Predicted effects of minibinder mutations on binding to a DUF1330 domain-containing protein

The target was a DUF1330 domain-containing protein from Burkholderiaceae. Its binding site comprised helical segments and neighbouring loops, with nonpolar side chains interspersed among charged ones.

Target sequence: MVAYVVVEVDVHDPIPFGEYRRLGVPTISQYGGRVLARSDDALTLEGEWHPRRIVVLEFADLDTARRWHASAEYQAARKIRLPVSNTRTVAFAGL

Starting minibinder, 85 residues: MSEEERRRREGRRLFASIRRILRIARSTVKDGHDEIAYVVVEGVYDYAEEKKRELEGVDEETVRELARLLRQLERMRRELERMRQ

Here is the predicted structure of the unmutated complex.
Amino acid sequence: MVAYVVVEVDVHDPIPFGEYRRLGVPTISQYGGRVLARSDDALTLEGEWHPRRIVVLEFADLDTARRWHASAEYQAARKIRLPVSNTRTVAFAGL
Amino acid sequence: MSEEERRRREGRRLFASIRRILRIARSTVKDGHDEIAYVVVEGVYDYAEEKKRELEGVDEETVRELARLLRQLERMRRELERMRQ
């Protein structure tokens, strides 16, 4: 069952965040995932939700998404973004 | 806000970013990820050197602080290179 990862992020300092992306984005494909969408211009259709940036990832299954997120490679990159962004990340199985 | 004030504020934001990167790199080395720290420091050094031209002539204090921070980045880069042997 395909899995999706949705990331909502508010970037406070784009310089170290850029380094996080340079190091972290390649780990997605290393685990067979891909970026389906990324937007800084999400349109609110309903409710009080105004995300600054949304990213949608796809992986072969939920276990693979979990292994990617927990991987040493991704976690090392993630530490670069922690002090310079607020992030909420969720993974879920598709149909 | 005048152009000179805007450029000075941009410089101070850059300084804060460089100081954060230095702290992040030290923490990354402590976690055993020396190569990641090296790549991050190298990338920020290159960026800061490029931005140096944009900040030339703002004021003497701004130029001096940027030079000081660039020296700190270079020292860390050289130390990390030695650790990669």

All structures and binding effects described here were computed, and none was measured experimentally. Each mutation was made in the binder and compared with the baseline, the best design up to that point. The first baseline was the starting design, which could not be placed reliably on the target.

Trial 1. For binding to the target, p.Ile36Phe was predicted to be harmful. Neither isoleucine nor the larger phenylalanine at this helix 2 position gave a dependable model of the complex, so contacts could not explain the decline. Ile36 was retained.

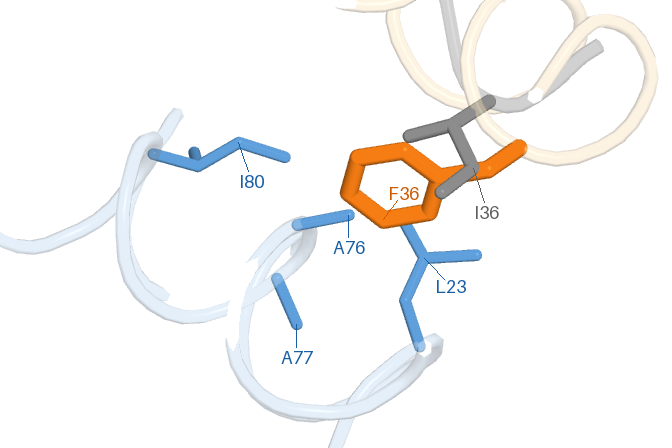
Binder mutation p.Ile36Phe, with the old side chain in gray, the new one in orange and target Leu23, Ala76, Ala77 and Ile80 in blue. Throughout, dashed lines are the polar contacts of just the one model drawn; some don't hold up in repeat predictions, and the text doesn't count them.

Trial 2. Under p.Val39Arg, modelled binding was better. The previously uncertain complex became well defined, with Arg39 in binder helix 2 forming a backbone hydrogen bond with target Arg22 and resting against target Leu23. Arginine's long aliphatic stem may have reached nonpolar surface that valine could not. This variant became the baseline.

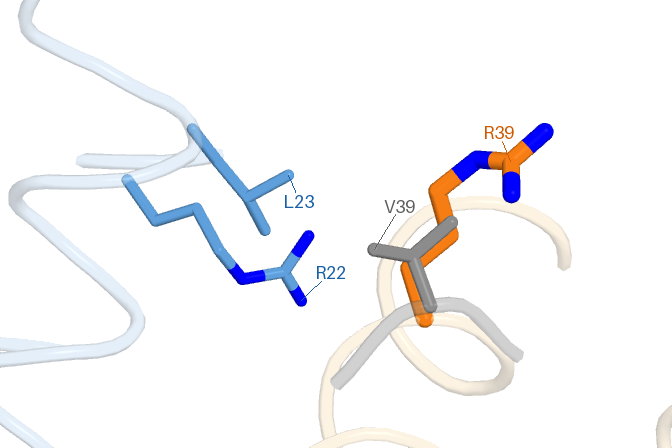
Binder mutation p.Val39Arg with target Arg22 and Leu23.

Trial 3. With p.Val44Met, binding was expected to be compromised. Val44 in binder helix 2 had only grazed target Ile15 and Glu19, yet with methionine the binder's placement became uncertain. The space there may have been too shallow for a longer side chain. Val44 was kept.

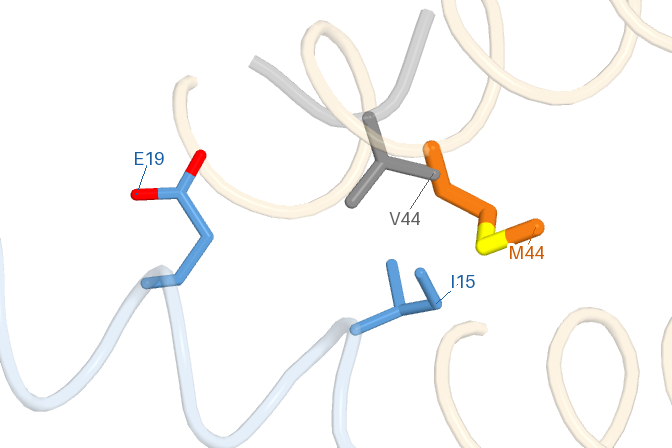
Binder mutation p.Val44Met with target Ile15 and Glu19.

Trial 4. Predicted affinity for p.Asp34Val was classed as improved. Neither residue at this helix 2 position touched the target consistently, so contacts did not account for the gain. An indirect effect of removing a negative charge was possible. The mutation was carried forward.

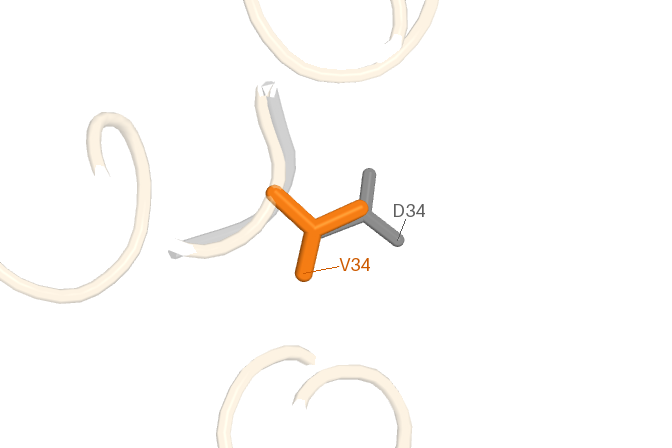
Binder mutation p.Asp34Val, with no target residue near enough to be drawn.

Trial 5. The p.Tyr47Arg variant was predicted to bind more loosely. Both side chains at this helix 2 position lay against target Ile15, so the penalty may have come from bringing a positive charge beside that nonpolar residue. Tyr47 was retained.

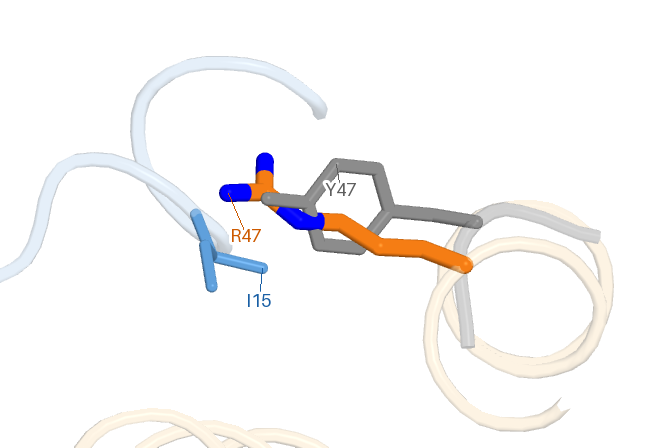
Binder mutation p.Tyr47Arg with target Ile15.

Trial 6. Against the baseline, p.Arg39Tyr was predicted to give a poorer binder. Tyrosine preserved the backbone hydrogen bond with target Arg22 but lost the packing against target Leu23, which binder Ile36 took up instead. A rigid ring may have fitted this surface less well than arginine's flexible stem. Arg39 stayed.

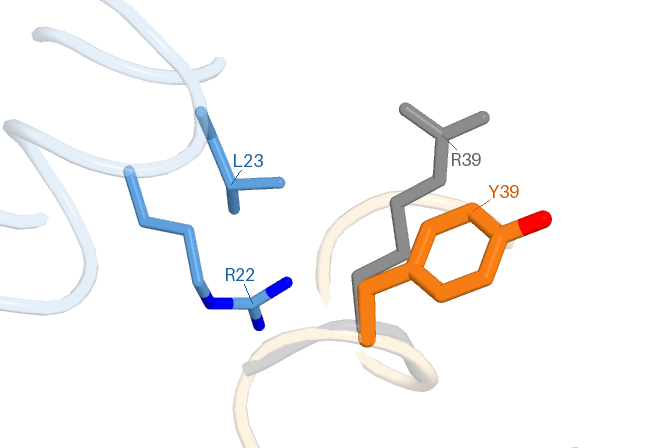
Binder mutation p.Arg39Tyr with target Arg22 and Leu23.

Trial 7. For modelled binding, p.Ile24Met was very harmful. Ile24 in binder helix 1 had nestled against target Ile80 and Pro83, whereas the methionine variant had no reliable position on the target. This nonpolar patch appeared to prefer the compact, branched shape of isoleucine. The baseline was unchanged.

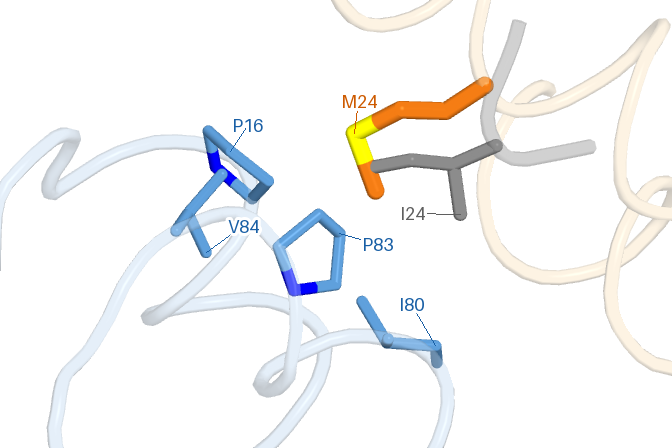
Binder mutation p.Ile24Met with target Pro16, Ile80, Pro83 and Val84.

Trial 8. Under p.Ile21Ser, computed binding was better. Isoleucine at this helix 1 position had pressed against target Pro16, which serine only brushed. Meanwhile, binder Ile24 gained contact with target Pro16, and binder Val44 settled against target Ile15. The smaller residue may have let its neighbours seat more closely. Ser21 entered the baseline.

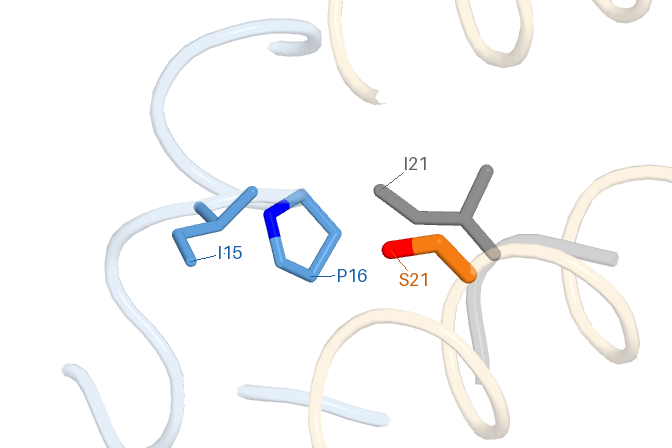
Binder mutation p.Ile21Ser with target Ile15 and Pro16.

Trial 9. With p.Val40Phe, binding was expected to be greatly improved. Valine in binder helix 2 had contacted target Glu19 and Ile80, and phenylalanine extended this to target Pro16. The broad ring probably filled the space between these residues more completely, outweighing the packing lost between binder Ile36 and target Ile80 and between binder Val44 and target Ile15. Phe40 was carried forward.

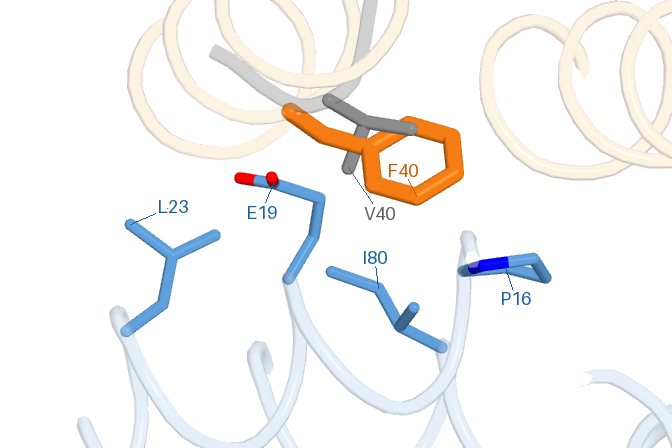
Binder mutation p.Val40Phe with target Pro16, Glu19, Leu23 and Ile80.

Trial 10. Predicted affinity for p.Ala48Met was essentially unaltered. Alanine at this helix 2 position had made no persistent target contact, while methionine reached target Ile15. The added contact may have been too peripheral to matter. Ala48 was kept.

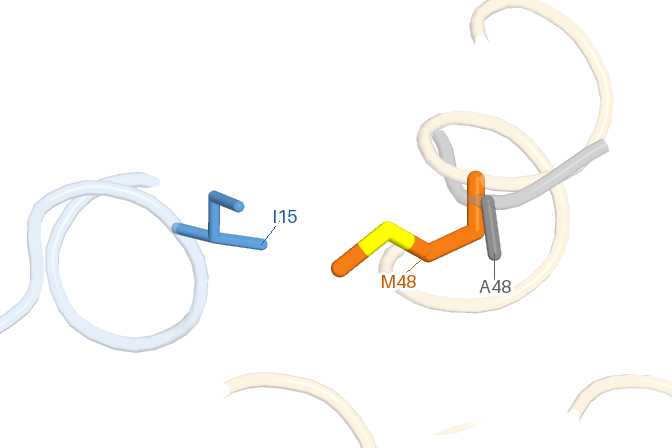
Binder mutation p.Ala48Met with target Ile15.

Trial 11. The p.Val44Lys variant was predicted to bind far more loosely. Valine had lightly touched target Glu19. Although lysine could in principle pair with that acidic residue, the complex could no longer be modelled reliably. Together with the methionine result, this suggested little room for long side chains. Val44 remained.

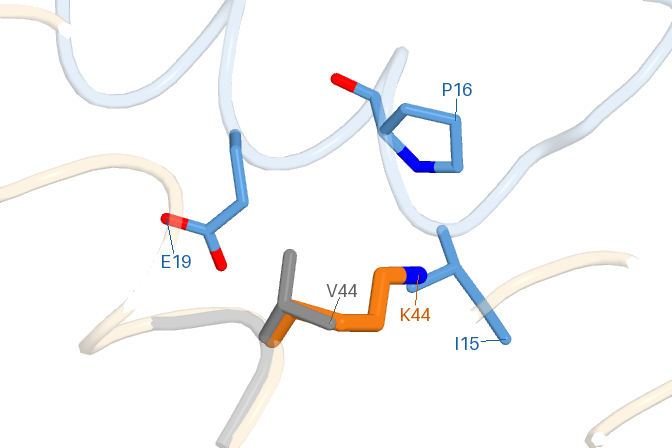
Binder mutation p.Val44Lys, overlaid on the earlier design's pose, with target Ile15, Pro16 and Glu19.

Trial 12. Against the baseline, p.Tyr47Ala was predicted to leave binding about the same. Alanine still contacted target Ile15. Binder Val44 regained its packing there, while binder Ile24 lost contact with target Pro16. The aromatic ring thus seemed dispensable, consistent with arginine's earlier penalty arising from its charge. The baseline kept Tyr47.

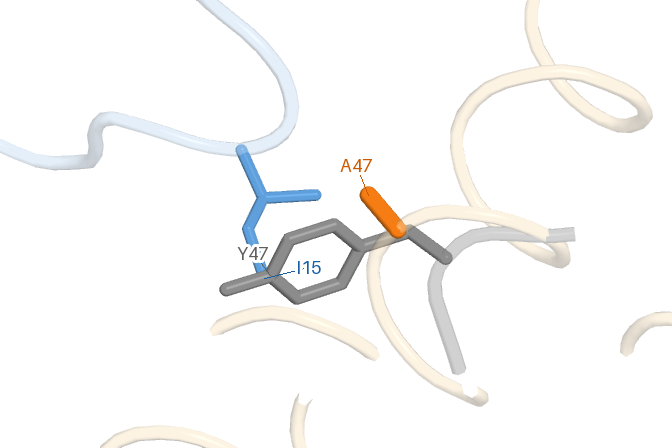
Binder mutation p.Tyr47Ala with target Ile15.

Trial 13. For predicted binding, p.Phe40Met was harmful. Methionine met target Pro16, Glu19 and Ile80 just as phenylalanine had, so the contact partners alone did not explain the decline. A thin, flexible chain may have covered them less fully than a flat ring. Phe40 was retained.

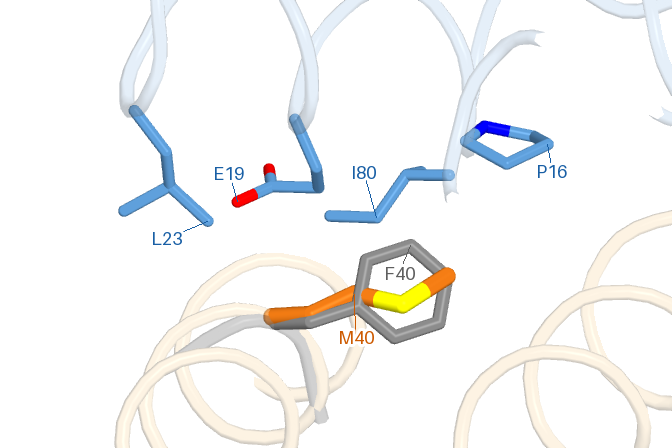
Binder mutation p.Phe40Met with target Pro16, Glu19, Leu23 and Ile80.

Trial 14. Under p.Leu14Val, modelled binding was largely unaffected. Leucine in binder helix 1 had only skimmed target Ile15, and the shorter valine made no lasting contact. That marginal interaction apparently contributed little. Leu14 stayed.

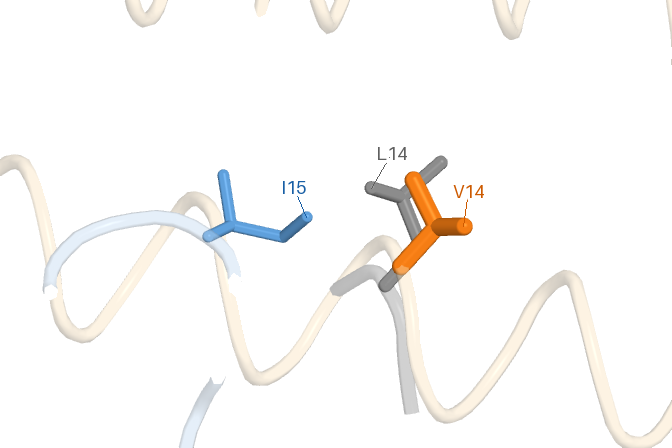
Binder mutation p.Leu14Val with target Ile15.

Trial 15. With p.Gly43Pro, binding was expected to be severely compromised. Glycine had made glancing contact with target Glu19 and Arg22, whereas proline sat against Glu19. Proline lacks the amide hydrogen needed for helical hydrogen bonding, so it probably strained binder helix 2 about a turn from Arg39 and Phe40. Gly43 was kept.

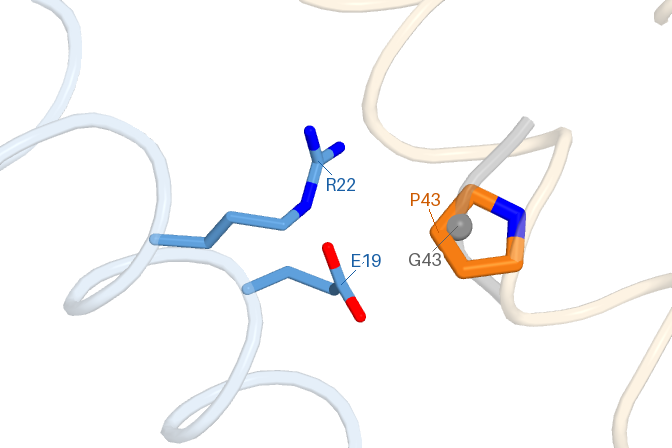
Binder mutation p.Gly43Pro with target Glu19 and Arg22.

Trial 16. Predicted affinity for p.Ile24Met, now made alongside Ser21 and Phe40, was greatly reduced. Methionine kept isoleucine's contacts with target Pro16, Ile80 and Pro83 and also reached target Val84, against which binder Arg20 no longer packed. The longer chain may have displaced Arg20 while fitting the patch less snugly. Ile24 was retained.

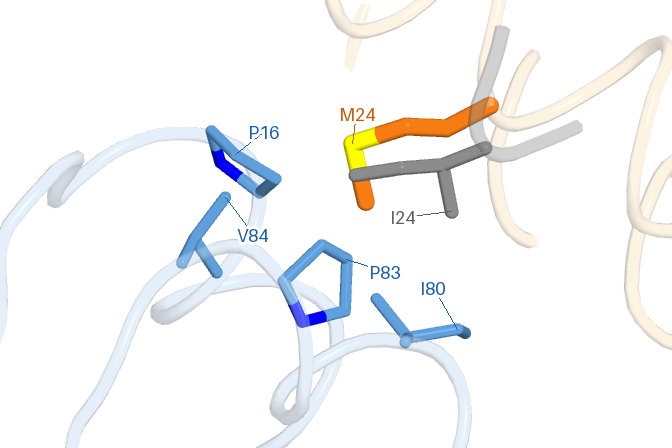
Binder mutation p.Ile24Met with target Pro16, Ile80, Pro83 and Val84.

Trial 17. The p.Phe40Ala variant was predicted to bind more loosely. Phenylalanine's packing against target Pro16, Glu19 and Ile80 gave way to faint contacts with target Glu19, Leu23 and Ile80. Binder Ile36 and Val44 gained packing against target Leu23 and Ile15, respectively, but apparently could not compensate for the missing ring. Phe40 remained.

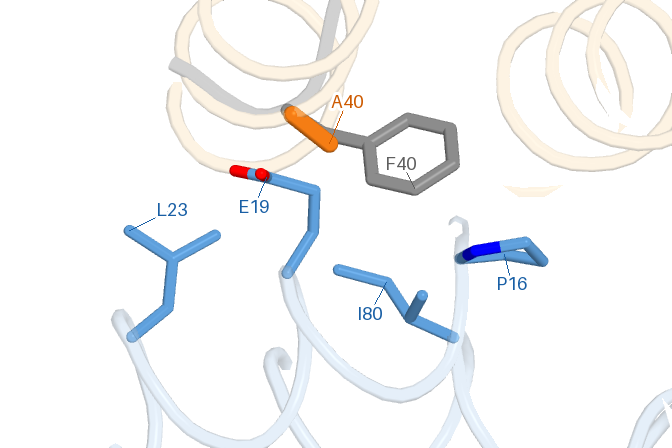
Binder mutation p.Phe40Ala with target Pro16, Glu19, Leu23 and Ile80.

The best design overall carried p.Ile21Ser/p.Asp34Val/p.Val39Arg/p.Val40Phe. Its interface was modelled with confidence, and its predicted binding was far better than that of the starting design.

Final sequence: MSEEERRRREGRRLFASIRRSLRIARSTVKDGHVEIAYRFVEGVYDYAEEKKRELEGVDEETVRELARLLRQLERMRRELERMRQ

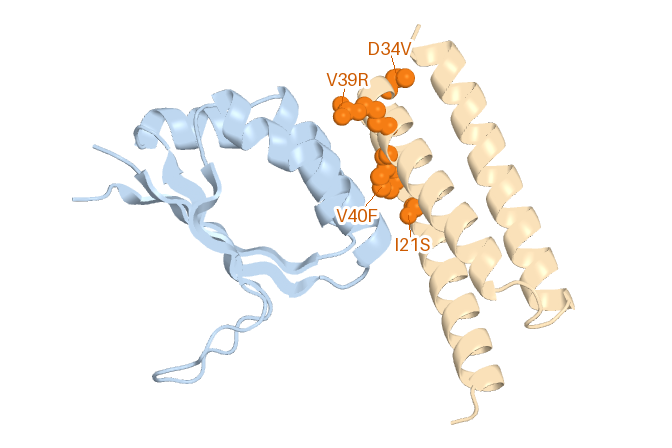
The whole final complex, with the target in pale blue, the binder in pale orange and side chains that differ from the start as orange spheres.

Taken together, the predictions favored a closely fitted nonpolar centre over target Pro16 and Ile80, supplied by a branched isoleucine at binder position 24 and an aromatic phenylalanine at position 40. Methionine was an inferior substitute at either position, even when it reached the same partners. At binder position 39, arginine lying along target Leu23 was preferred to valine or tyrosine, despite the nearby positive charge of target Arg22. Serine was favored over the bulkier isoleucine at binder position 21, as was valine over aspartate at position 34, away from direct contact.

Around this centre in the final model, binder Ser17 formed a hydrogen bond and binder Arg20 a salt bridge with target Asp13, and they lay against target Ile15 and Val84, respectively. Binder Asp31 formed a salt bridge with target Lys79, and His33 in the binder loop rested on target Ala76. These binder residues were never varied, so their individual contributions were unknown.

The predictions disfavored phenylalanine at binder position 36 (tested only in the starting design), proline at 43, long side chains at 44 and arginine at 47. Changing nonpolar bulk near target Ile15, at binder positions 14, 47 and 48, made little difference to predicted binding, which depended much more on side-chain shape at the centre of the site.